# Reading the interface between a minibinder and a plant sulfur carrier

The surface this binder covers is a patch of strands and loops on the molybdopterin synthase sulfur carrier subunit of green plants. Hydrophobic side chains lie along the strands, flanked by a loop bearing histidine, glutamate and tyrosine and by the C-terminal tail. The binder, a 93-residue miniprotein, lays its third and fourth helices across this patch.

Target sequence: MESQGKENDNVVVDVLFFARAREIAGVSQMKLELRASSTTRDCVEELLSRFPGLEEIKGVLIVALNHEYVCEPSQLKHGDEVALIPPVSGG

Starting binder: SVTNLFRRGYRLAESVLERGELDLDEARRVKQELEDAYRRLGSPILLIAAFLVQNIIYFARDVAELGDPNAKRFFRIIAKIFEKEAEKAAAAQ

Every structure and every change in binding described here is a computed prediction, with no measurement behind it. Each variant is built on the current lead, the best design so far, and is compared with it. Substitutions are always in the binder.

## The hydrophobic strands

Q: Binder F51, on helix 3, rests against target I62 and P87. What does F51->L do?

A: Predicted binding is essentially unchanged, and the starting design remains the lead. Leucine keeps I62 but lets go of P87, while binder N70 gains a hydrogen bond to target R22. The aromatic ring appears dispensable.

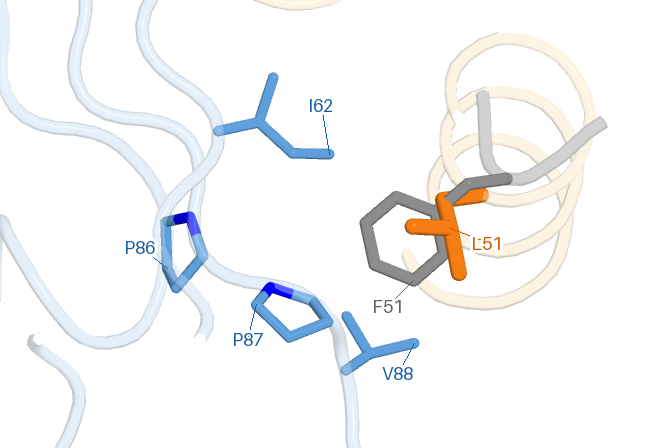
F51->L beside target I62, P87 and V88, with the old side chain in gray, the new one in orange and target residues in blue. These views use one predicted model apiece and draw its polar contacts as dashes; the text goes by what most predictions agree on, which may be fewer bonds.

Q: On helix 4, F74 sits against target F18 and I85. How does F74->W fare?

A: It ranks worse. The variant cannot be placed reliably on the target, so its contacts are unknown. One possibility is that the larger indole ring does not fit this space.

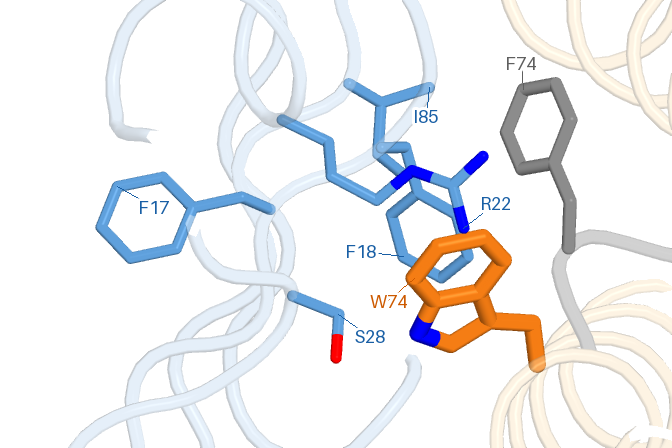
F74->W with target F18, R22 and I85.

## Helix 4 and the histidine loop

Q: Binder K80 leans on target H67. What follows from K80->D?

A: This variant ranks far better and becomes the current lead. Aspartate stays against H67 and adds a hydrogen bond to it. Binder I81 gains contact with target E68, though binder K84 loses its hydrogen bond to the backbone of target N66. A short hydrogen-bond acceptor probably suits the histidine better than a long, positively charged side chain.

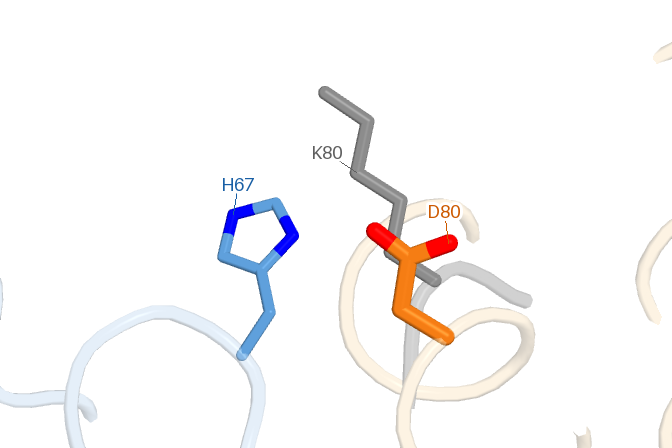
K80->D next to target H67.

Q: The neighboring I81 now touches target E68. What happens with I81->T?

A: Predicted binding is sharply reduced, and no dependable model of the complex emerges. Threonine is branched like isoleucine but smaller and polar, which suggests that this position needs nonpolar bulk.

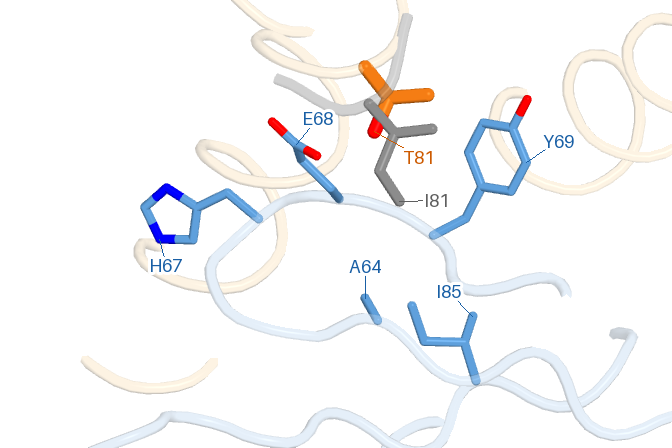
I81->T among target A64, H67, E68 and Y69.

## Along helix 3

Q: Binder Q54 lies against V88 in the target's tail. Where does Q54->T rank?

A: It comes out about level with the lead and is not kept. Threonine still reaches V88, and binder K84 regains its bond to the backbone of target N66. A shorter polar side chain seems sufficient here.

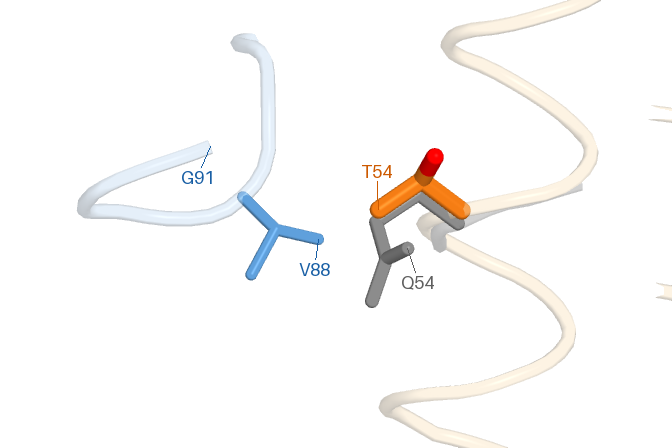
Q54->T near target V88 and G91.

Q: Binder I48 meets target I62 and Y69. What is the effect of I48->A?

A: Predicted binding is improved, and A48 joins D80 in the lead. Alanine touches the same partners. Binder L52 now reaches target I62 and I85, and binder N55 hydrogen-bonds to the backbone of target P86, although a salt bridge from binder D68 to target R22 is lost. Trimming the isoleucine may let helix 3 settle closer, bringing its other residues into play.

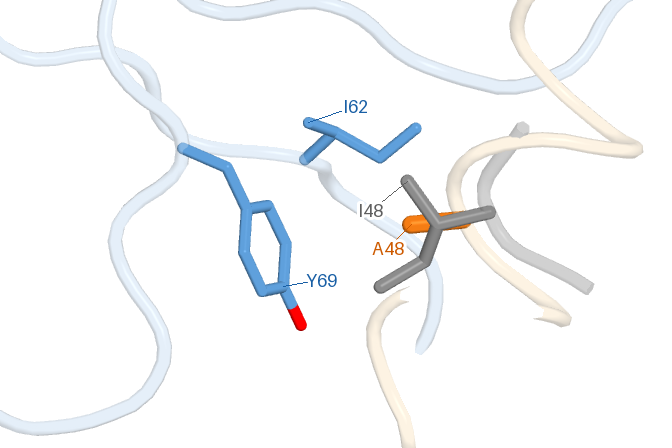
I48->A facing target I62 and Y69.

Q: With A48 lying against target I62 and Y69, what comes of adding a hydroxyl through A48->S?

A: The ranking hardly moves, so alanine stays. Serine preserves those contacts and forms a hydrogen bond to Y69. That bond may only repay the cost of taking the hydroxyl out of water.

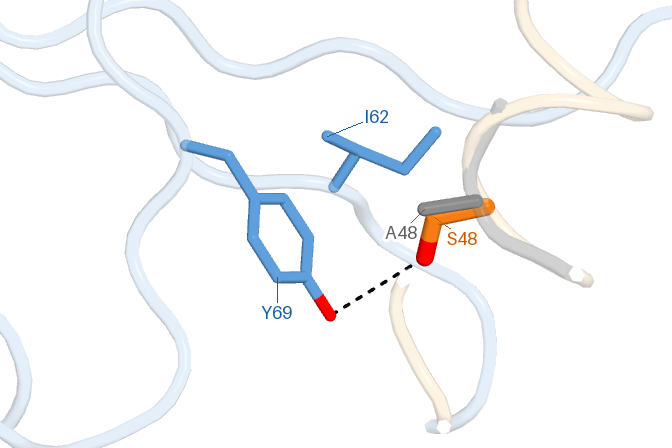
A48->S with target I62 and Y69.

## The strands and their rim

Q: Binder F74 still contacts target F18 and I85. What does the charged substitution F74->R bring?

A: Predicted binding is reduced. Arginine keeps F18 and hydrogen-bonds to the backbone of target F17 and S28, but gives up I85. Binder I78 gains contact with F18, while binder N55 loses target V88. The new bonds probably cannot offset placing a charge on a hydrophobic surface.

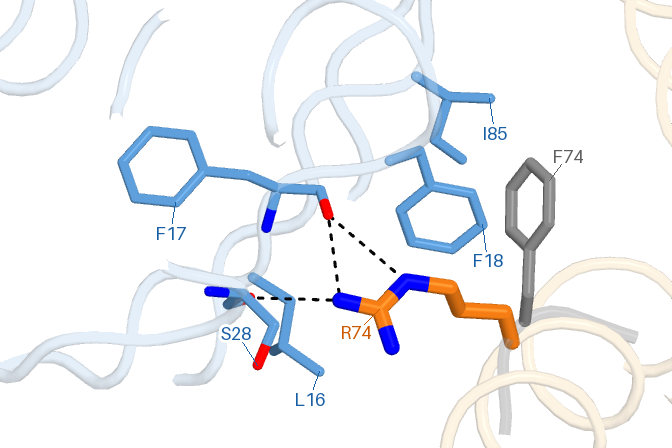
F74->R amid target F17, F18, S28 and I85.

Q: Binder F51 touches target I62 and P87, binder K72 on helix 4 has no lasting partner, and binder F74 touches target F18 and I85. How does F51->Q/K72->I/F74->L compare with the lead?

A: It ranks better, and all three substitutions are carried forward. Q51 retains only P87, I72 likewise finds no regular partner, and L74 holds F18 and I85. Leucine may fit that hydrophobic spot more comfortably, but the contacts do not explain the gain, and no single substitution can take the credit.

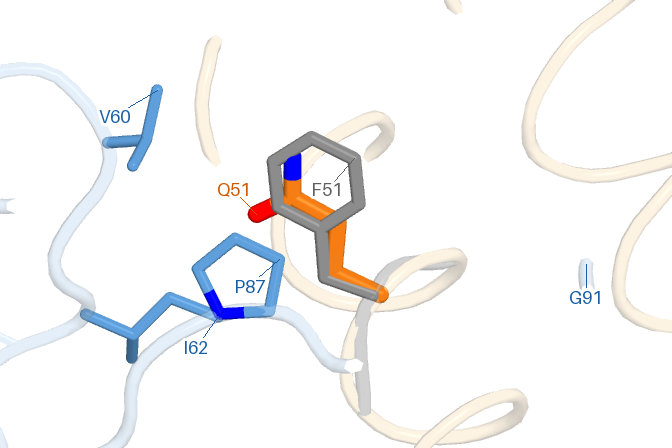
F51->Q with target V60, I62, P87 and G91.

Q: Binder Y58 on helix 3 touches target V88, and binder D68, in a loop, has no stable contact. On helix 4, R73 lies across target L16 and F18, hydrogen-bonds to target Q29 and forms a salt bridge with target E81. What about Y58->V/D68->F/R73->H?

A: Predicted binding is about the same, and the lead stands. V58 touches target V88 and G90, F68 stays unengaged, and H73 keeps L16 and hydrogen-bonds to E81. Binder R28 and I57 pick up target G91, while binder N70 slips off target R22. Gains at the tail may balance losses around position 73, though the individual effects cannot be separated.

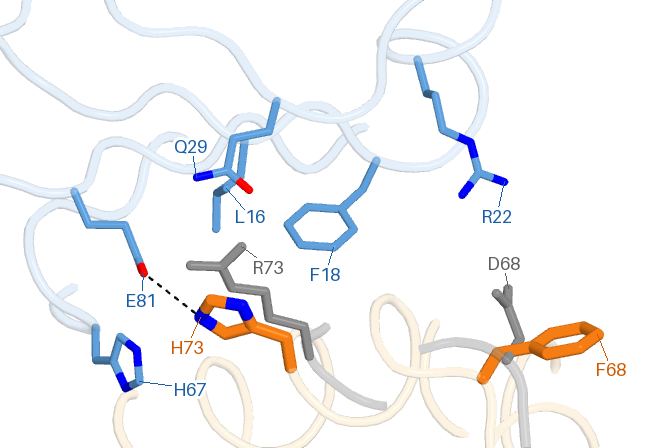
R73->H and D68->F with target L16, F18, R22, Q29 and E81.

## Beside the target's tail

Q: Binder F59, on helix 3, contacts target A19. Does F59->Y make a difference?

A: The variant ranks alongside the lead and is set aside. Tyrosine makes the same contact, so the ring apparently does the work with or without a hydroxyl.

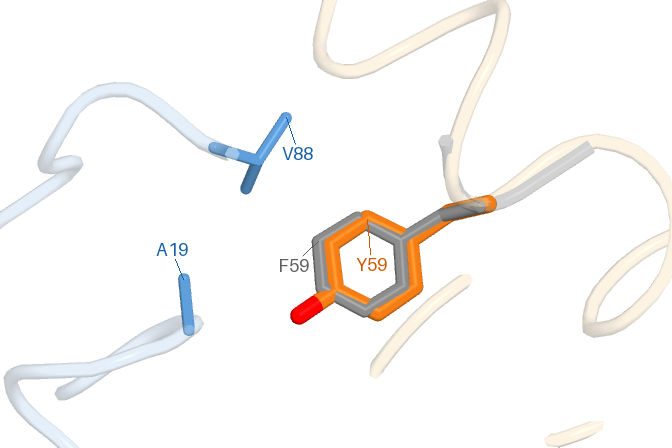
F59->Y near target A19 and V88.

Q: Binder N55 hydrogen-bonds to the backbone of target P86 and touches target V88. What results from N55->L?

A: There is no clear change in predicted binding, and asparagine remains. Leucine keeps V88 but cannot make the hydrogen bond. Binder L52 also loses target I85, and binder Q54 loses V88. A more hydrophobic partner for the valine may compensate.

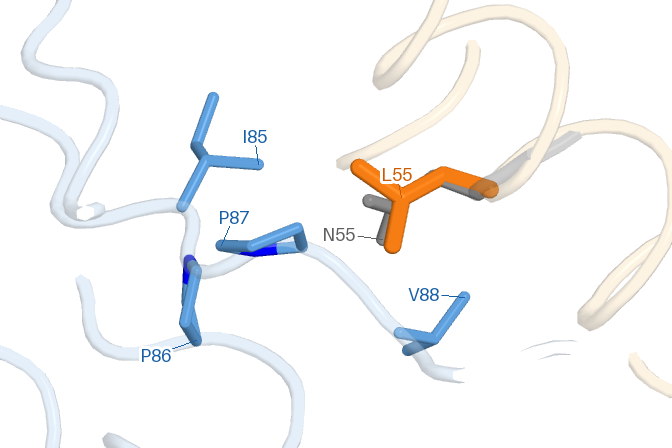
N55->L along target I85, P86, P87 and V88.

## Around the histidine loop and the tail

Q: Binder D80 touches target H67 and hydrogen-bonds to it. What happens when D80->N removes the charge?

A: The two rank about equally, and the lead keeps aspartate. Asparagine stays against H67 and bonds to its backbone, while binder K84 loses its bond to the backbone of target N66. The earlier gain therefore seems to come from replacing lysine with a short hydrogen-bonding residue, with negative charge optional.

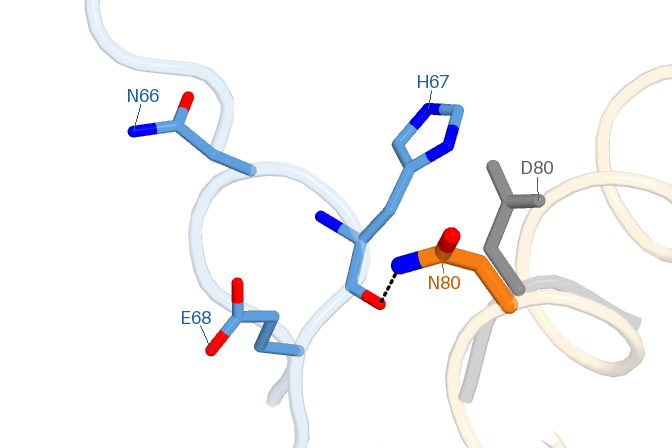
D80->N beside target N66, H67 and E68.

Q: Early in helix 3, P44 rests on target C71. How does P44->E turn out?

A: Predicted binding holds steady, and proline stays. Glutamate leaves C71 and only grazes target Y69, suggesting that this contact contributes little.

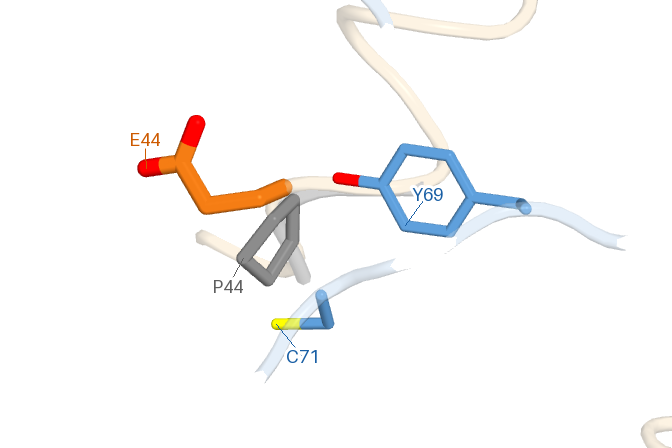
P44->E near target Y69 and C71.

Q: Binder Q51 contacts target P87. What does shortening it through Q51->A do?

A: It ranks neither better nor worse and is not adopted. Alanine merely brushes target I62 and P87. Together with the leucine variant, this implies that little depends on the side chain at 51.

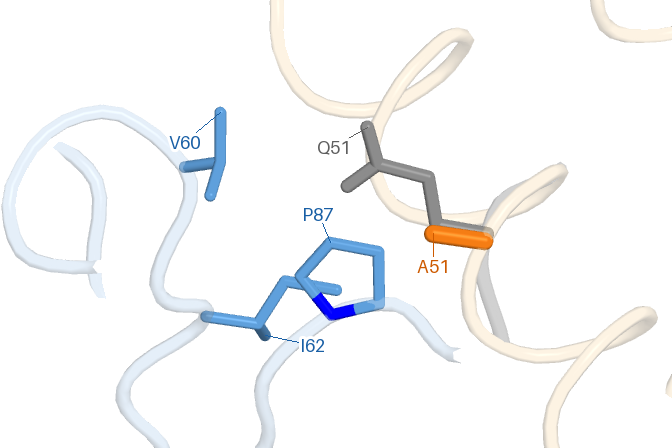
Q51->A with target V60, I62 and P87.

## The contact faces of helices 4 and 3

Q: Binder N70, on helix 4, lies against target R22. Where does N70->Y land?

A: Predicted binding is effectively unchanged, as is the lead. Tyrosine spreads over target F18, R22 and S28, and binder Y58 reaches target S89. These added contacts may be too exposed to count for much.

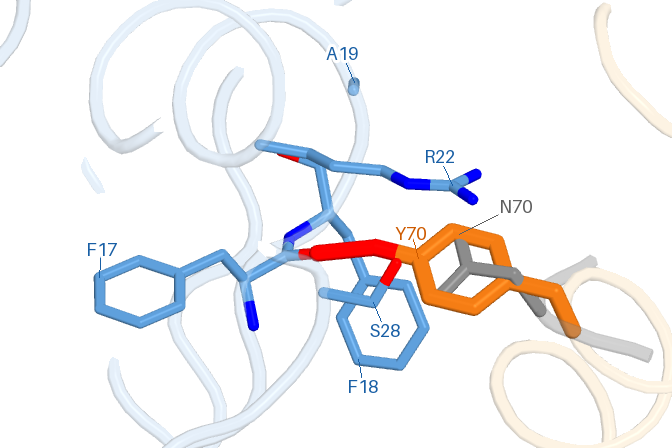
N70->Y among target F18, R22 and S28.

Q: Binder I81 sits against the acidic E68 of the target. What is the result of I81->R?

A: The variant ranks far worse. Its position on the target is too uncertain to show whether a salt bridge forms. As with threonine, losing a compact hydrophobic side chain is the likely cost, even with an opposite charge nearby.

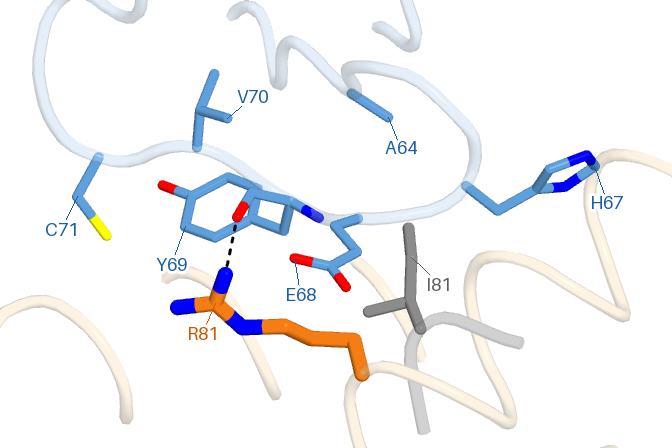
I81->R with target A64, H67, E68 and Y69.

Q: Binder N70 has the basic R22 of the target as its partner. What does N70->D do?

A: It roughly ties with the lead, which retains asparagine. Aspartate forms a salt bridge with R22, but competition from water may leave that pairing with little net value.

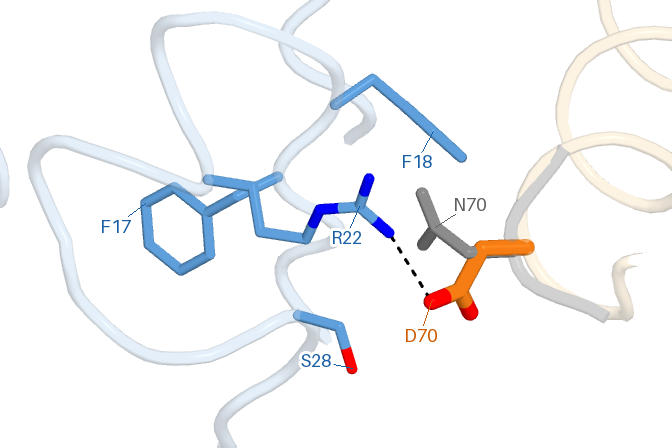
N70->D near target F18, R22 and S28.

Q: Back on helix 3, A48 touches target I62 and Y69. How does A48->V compare?

A: Predicted binding stays much the same, and alanine is retained. Valine keeps those partners, though binder L52 loses target I85. The site seems to have room for valine, while the larger isoleucine fits less well.

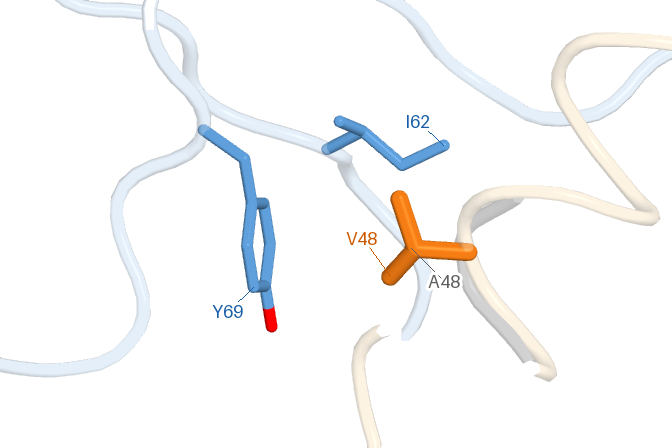
A48->V facing target I62 and Y69.

## The interface as a whole

The best design overall carries I48->A/F51->Q/K72->I/F74->L/K80->D. It ranks far better than the start, and its interface is predicted with confidence.

Final sequence: SVTNLFRRGYRLAESVLERGELDLDEARRVKQELEDAYRRLGSPILLAAAQLVQNIIYFARDVAELGDPNAIRLFRIIADIFEKEAEKAAAAQ

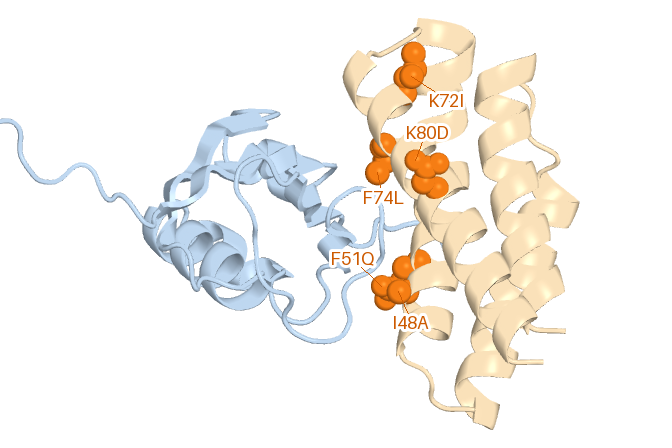
The final complex, with the target in pale blue, the binder in pale orange and side chains that differ from the start as orange spheres.

What does this target want from a binder? On helix 4, the predictions favor a short hydrogen-bonding residue at 80, aspartate or asparagine, facing target H67. They favor isoleucine at 81, beside target E68, and a moderately sized hydrophobic residue at 74, leucine or phenylalanine, over target F18 and I85. On helix 3, they favor a small residue at 48 against target I62 and Y69, with alanine, serine and valine ranking alike.

Binder positions 44, 51, 54, 55, 59 and 70 tolerate the substitutions tried, and extra contacts or a salt bridge at 70 bring no predicted advantage. The choices the predictions disfavor are isoleucine at 48, tryptophan or arginine at 74 and, most strongly, lysine at 80 and threonine or arginine at 81.